Mutations in a nanobody against a bacterial GIY-YIG domain-containing protein

The starting design is a nanobody that sits against the strands and helices of a bacterial GIY-YIG domain-containing protein, using its CDR loops and a little framework. All structures and binding effects here are computed by a model, and none is measured in a laboratory.

Target: MWHVYILKTKNGKLYTGITKDLTRRMRQHNSGNGGRFTRAFGFKKLLYSEIQPTRSHALKRESQIKTWPRNKKLTLVSKSPHPRKNS

Starting design: QVQLVETGGGLVQPGGSLRLSCTASGFTLEYSQMNWVRQAPGKGLEWLSGIFPDGGSTYYADSVKGRFTISRDNAKNTLYLQMNSLQPDDTAVYFCARYLGFGAGTINIYWGQGTQVTVSS

Predicted structure:
Amino acid sequence: MWHVYILKTKNGKLYTGITKDLTRRMRQHNSGNGGRFTRAFGFKKLLYSEIQPTRSHALKRESQIKTWPRNKKLTLVSKSPHPRKNS
Amino acid sequence: QVQLVETGGGLVQPGGSLRLSCTASGFTLEYSQMNWVRQAPGKGLEWLSGIFPDGGSTYYADSVKGRFTISRDNAKNTLYLQMNSLQPDDTAVYFCARYLGFGAGTINIYWGQGTQVTVSS
């Protein structure tokens, strides 16, 4: 089982990636060990994730999302449900 | 509260068809990744198909591709699985599942009660 995700950098850029372990991958990004993009721009938070059955499905989906303009990515993020917040 | 209720299971002969339904409450189904998952007797979970909140992109496991079709009716807040060419090894409890990832990579999966599908001659 694979996750496809969108995260936000500290300077507001969006990054799309895949992983088998979403919690571990977010830790790697937060510690500057997630690769060049989040090392350069800083990890802020996870915005969206989805599940895919295989690595091949996850790679195809990642490639698809990477072709989207920013506003289409943000529409996906804004439509995705969030846990109830205090207030 | 989030609630998922599956219906439409039953007994069918090999080669038959069934349509499963999953009615959602407590959230807007269109805006979540929704999935069909099955558990055959004595086996683990098999993730069969999903539909995404990007306007309806889908996936299918190889075991069901070409035989099963996921769809949704957003006005009824209902997910469907059309199952054709059913065989005895499709016998399982079928679950509707909502996948949610958030925060530091926390994953919550919300499950229905499941509906039994039995394929037997």

Numbering runs sequentially along each chain, without an antibody scheme. In CDR1, Y31 touches target K79, and Q33 hydrogen-bonds to the backbone of target I51. Framework W47 meets target M1 and I51. In CDR2, F52 rests on target E50 and R61, and D54 forms a salt bridge with that arginine. In CDR3, Y99 lies along target S49, E50 and I51, hydrogen-bonding to target H3 and S49. Each mutant is made from, and compared with, the best design so far, called the template.

1. What do Y99Q, G103N and G105F do together in CDR3? Prediction: binding is weaker. The mutant has no reliable pose, so its contacts are unknown. Glutamine removes the ring lying on the target strand, and replacing the glycines may restrict the loop, but these effects cannot be separated.

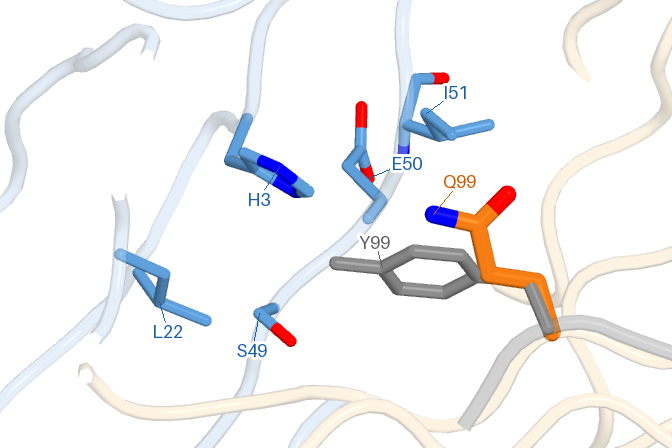
Y99Q overlaid on the template's pose, with the old side chain gray, the new one orange, and target H3, S49, E50 and I51 blue. Dashes in these pictures mark polar contacts in a single prediction; the description keeps to bonds found in a majority of the models.

2. How does D54E in CDR2 fare alongside Y99F? Prediction: computed binding goes down sharply. The model cannot place this mutant with confidence. Glutamate lengthens the acid that pairs with target R61, while phenylalanine lacks tyrosine's hydrogen-bonding hydroxyl. Either could be responsible.

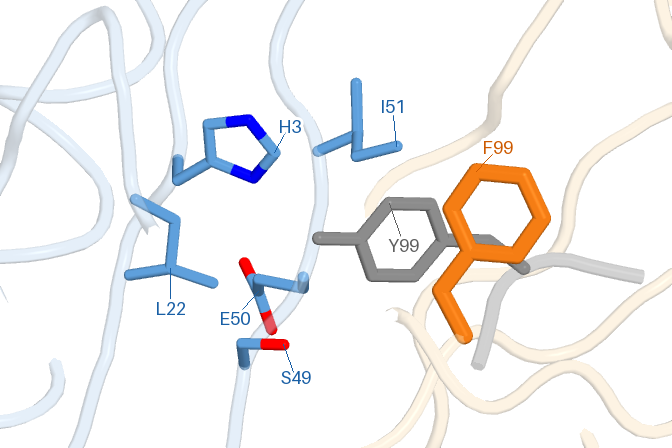
Y99F beside target H3, S49, E50 and I51.

3. What follows from P53I, Y99K and I107L? Prediction: the mutant ranks far lower. No dependable pose emerges. In the template, binder P53 touches target L76, and binder I107 touches target H3 and L22. Both change shape just as a flexible, charged chain replaces the Y99 ring, so the cause remains open.

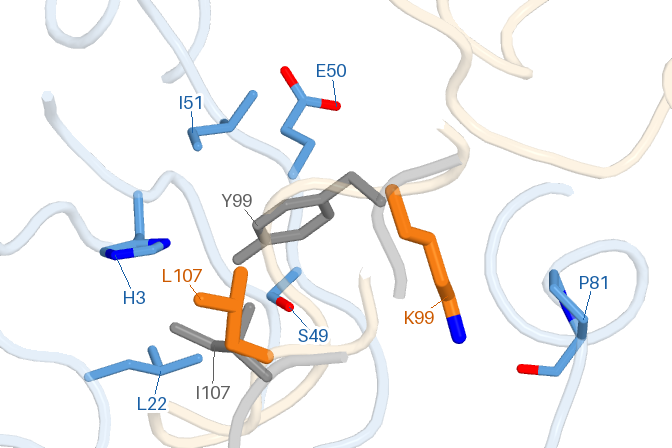
Y99K and I107L overlaid on the template's pose, near target H3, L22, S49 and I51.

4. What happens with F52Y in CDR2 and G103L in CDR3? Prediction: binding is stronger, and this mutant becomes the template. Y52 still rests on target E50 and R61, and now hydrogen-bonds to target Q52 and the I51 backbone, suggesting that a hydroxyl suits this strand edge. L103 reaches target P83, whereas glycine only grazes target L46. Binder F102 gains contact with target L22, T23 and L46, though binder Y99 loses target H3. Neither mutation can take sole credit.

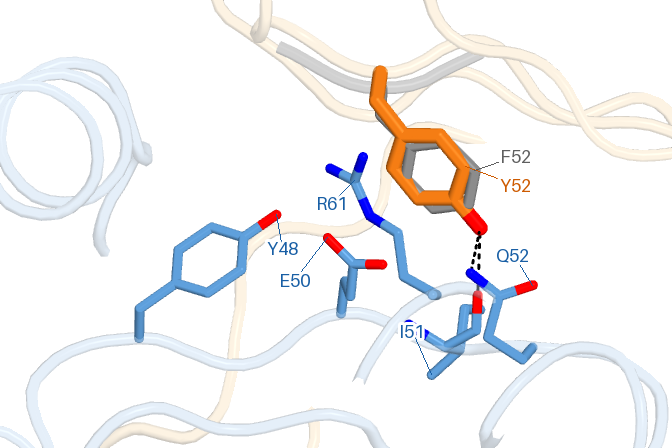
F52Y among target E50, I51, Q52 and R61.

5. What does P53E do alone in CDR2? Prediction: computed binding goes down. The binder's proline lies against target L76, while glutamate instead touches target K79 and hydrogen-bonds to target S80. Binder Y31 also loses its contact with that lysine. The new polar bond apparently cannot repay the lost nonpolar contact or proline's hold on the loop's shape.

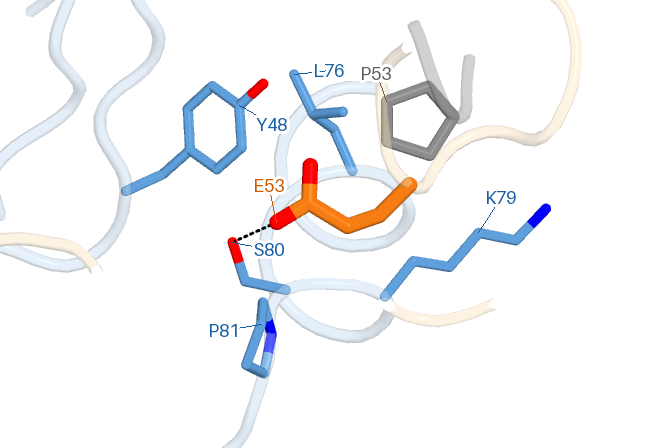
Binder P53E near target L76, K79 and S80.

6. How do Y31W, D54Y and L103F, one in each CDR, change things? Prediction: the mutant ranks higher and is the new template. W31 spreads across target T75, L76 and K79, where tyrosine reaches only the lysine, so the larger ring plausibly covers this helix better. Y54 gives up the salt bridge but lies against target W68, K72, T75 and L76. The binder's backbone now hydrogen-bonds to target R61 from positions 53 and 54, and to target Q64 from G55. F103 stays on target P83. Each mutation's share is unresolved.

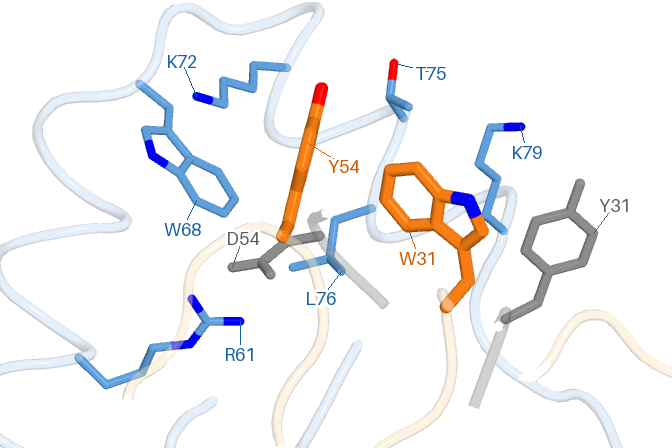
D54Y and Y31W with target R61, W68, K72, T75, L76 and K79.

7. What is the effect of Y59I in CDR2? Prediction: binding is about the same, and the template keeps Y59. Isoleucine retains the contact with target P53 and adds target H57, suggesting that a branched nonpolar side chain can stand in for the ring.

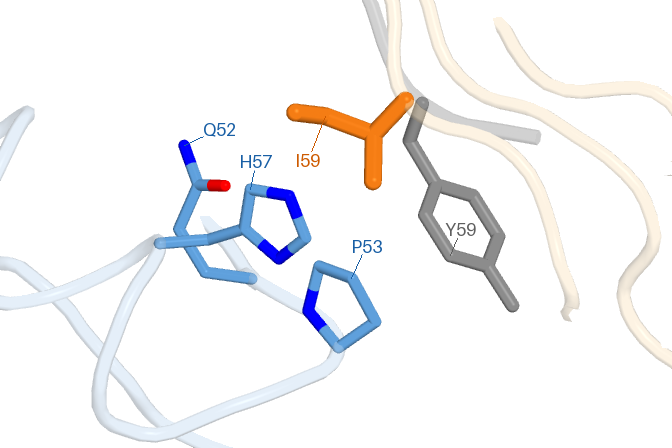
Y59I beside target Q52, P53 and H57.

8. Where do S32W in CDR1 and P53W in CDR2 leave the design? Prediction: it ranks far lower. The model finds no convincing placement. In the template, binder S32 just brushes target P81, while binder P53 engages target L76 and R61. There may be too little room for one or both tryptophans.

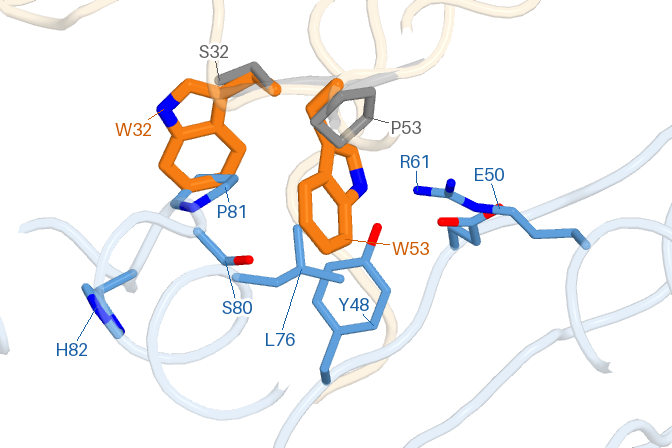
P53W and S32W overlaid on the template's pose, near target Y48, R61, L76 and P81.

9. What does Y54G do in CDR2? Prediction: computed binding goes up, making this mutant the template. The ring's contacts disappear, as do the backbone bonds from binder positions 54 and 55 to target R61 and Q64. Instead, the G54 backbone hydrogen-bonds to target K72, and binder Y59 and I107 reach target H57 and M1, respectively. Glycine may let the turn settle more comfortably, which would outweigh the surface that tyrosine covers.

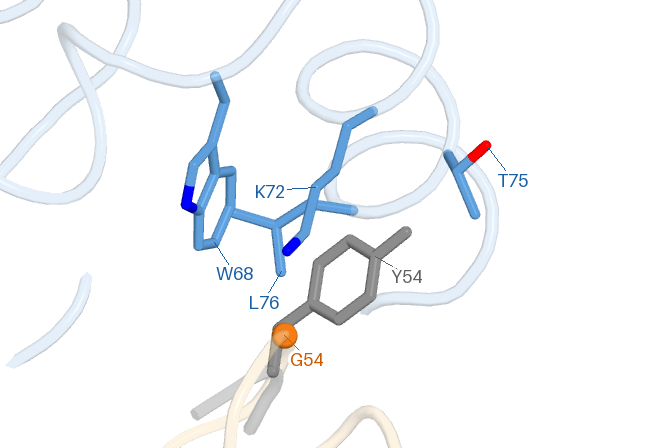
Y54G near target W68, K72, T75 and L76.

10. How does Y99I in CDR3 compare? Prediction: the mutant is expected to be a much weaker binder. Tyrosine spans target S49, E50 and I51 and hydrogen-bonds to the serine, while isoleucine touches only target I51. Binder W47 also loses target I51, Q52 and P53. This strand seems to call for tyrosine's reach, flat face and polar tip.

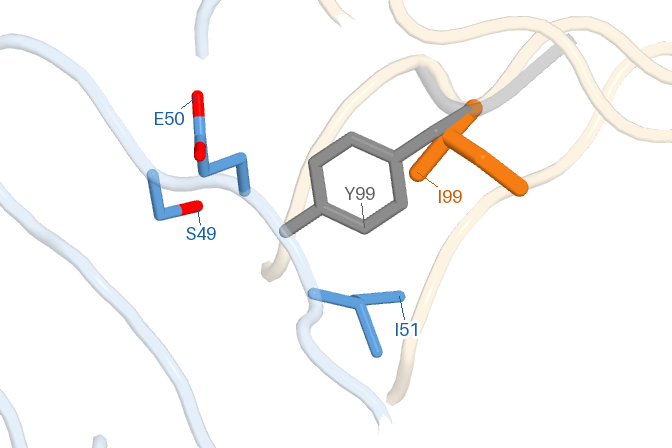
Y99I against target S49, E50 and I51.

11. What about G101N, further along CDR3? Prediction: binding is far weaker. Glycine scarcely meets target S49, and the mutant's pose is uncertain, so contacts do not explain the result. The loop may need glycine's small size or backbone freedom here.

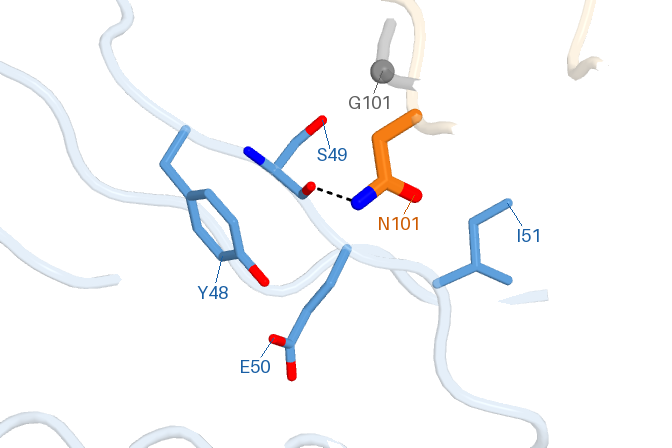
G101N beside target Y48, S49, E50 and I51.

12. What comes of T58A in CDR2 with F102Y in CDR3? Prediction: the mutant ranks lower. Binder position 58 makes no lasting target contact in either form. Y102 keeps target L22 and T23 but exchanges target H3 for L46, and binder W47 and Y59 lose contacts. A hydroxyl may fit this partly nonpolar patch poorly, though T58A could act indirectly.

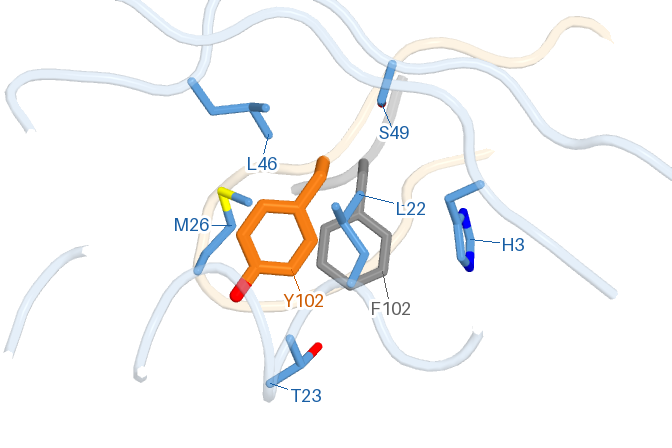
F102Y among target H3, L22, T23 and L46.

13. And if F102Y is paired with W31Y in CDR1? Prediction: computed binding goes down steeply. Y102 shifts as before, while Y31 keeps target K79 but loses target T75 and L76. The bond from binder G54 to target K72 also goes. The larger drop than in mutant 12 suggests that tryptophan's coverage of the helix matters.

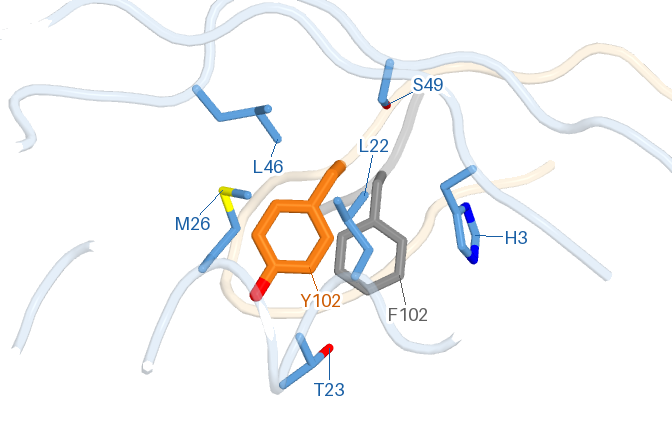
F102Y with target H3, L22, T23, M26 and L46.

14. How do Q33K in CDR1 and Y59E in CDR2 fare? Prediction: a much weaker binder is expected. No trustworthy pose is found. Lysine replaces an amide bonded to the backbone of target I51, and glutamate replaces a ring resting on target P53 and H57. Burying a charge at either site could be costly.

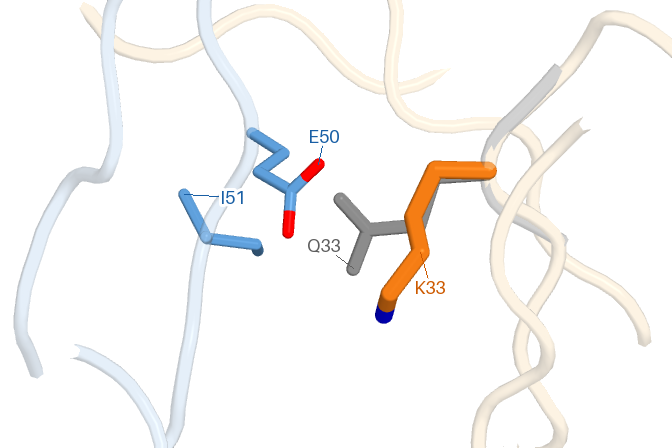
Q33K overlaid on the template's pose, beside target E50 and I51.

15. What results from W31Y with L100G in CDR3? Prediction: this mutant ranks far lower. Y31 hydrogen-bonds to target K79 but again loses target T75 and L76, and binder G54 again loses target K72. Binder position 100 only skims the target before and after. The pattern resembles mutant 13, although an extra glycine might also loosen CDR3.

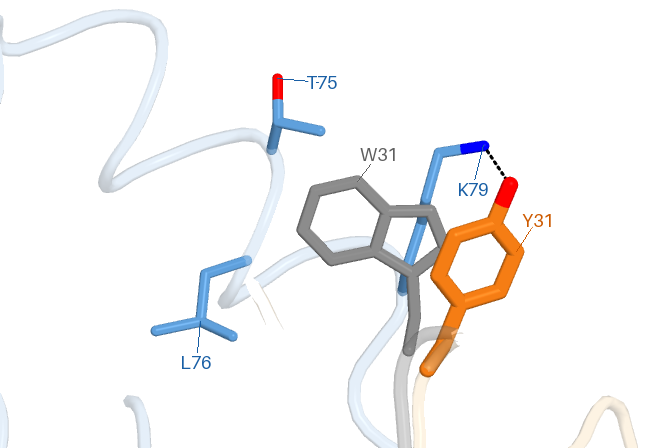
W31Y against target T75, L76 and K79.

16. What do S57N and Y59Q in CDR2 do with F103M in CDR3? Prediction: binding is much weaker. N57 turns a glancing contact with target Q64 into a hydrogen bond, Q59 adds one to target H57, and M103 touches target R84 as well as P83. However, binder W47 loses target I51 and Q52, and binder G54 loses target K72. The new bonds, which compete with water, may not offset those losses. No single mutation can be blamed.

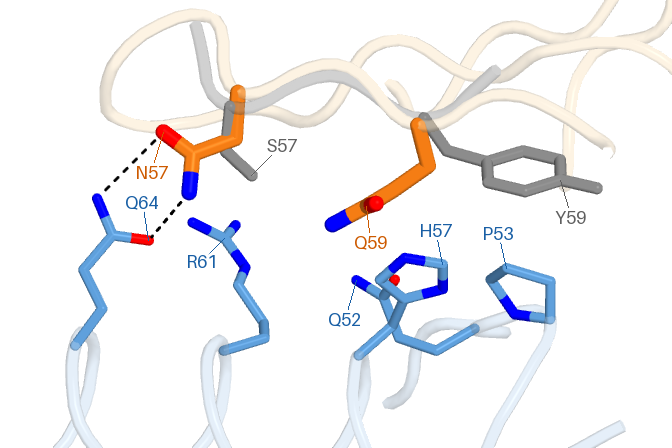
Y59Q and S57N near target P53, H57, R61 and Q64.

The best design overall is mutant 9, which carries Y31W, F52Y, D54G and G103F relative to the start and ranks far higher than it.

Final design: QVQLVETGGGLVQPGGSLRLSCTASGFTLEWSQMNWVRQAPGKGLEWLSGIYPGGGSTYYADSVKGRFTISRDNAKNTLYLQMNSLQPDDTAVYFCARYLGFFAGTINIYWGQGTQVTVSS

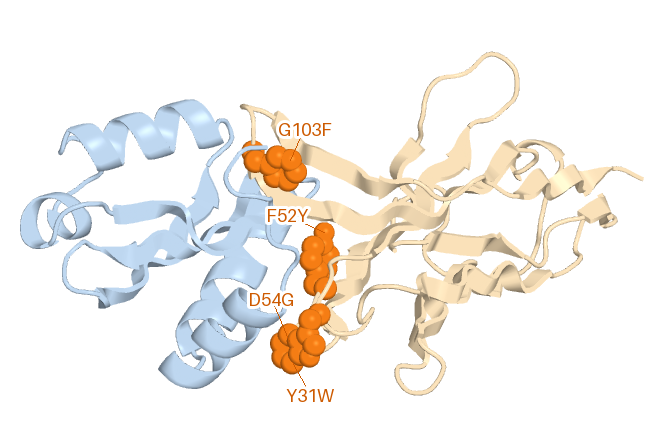
The whole final complex, with the target pale blue, the binder pale orange, and side chains that differ from the start as orange spheres.

The predictions favor a binder that meets the target strand from S49 to Q52 with aromatic rings that can also hydrogen-bond. Binder Y99 has the clearest support, while Y52 arrives together with another mutation. Binder Q33 and W47 complete that patch. They also favor a broad ring at binder position 31 over target T75, L76 and K79, with proline at binder position 53. Binder F102 near target L22 and F103 on target P83 supply nonpolar contact, though neither is tested alone, and binder position 59 accepts tyrosine or isoleucine.

Small residues matter too, as glycine outranks tyrosine at binder position 54 and asparagine at 101. The predictions argue against replacing binder Y99, P53 or G101 and, less certainly, against shrinking W31 or putting charges at binder positions 33 and 59. They give little reward to new hydrogen bonds that come at the expense of established packing.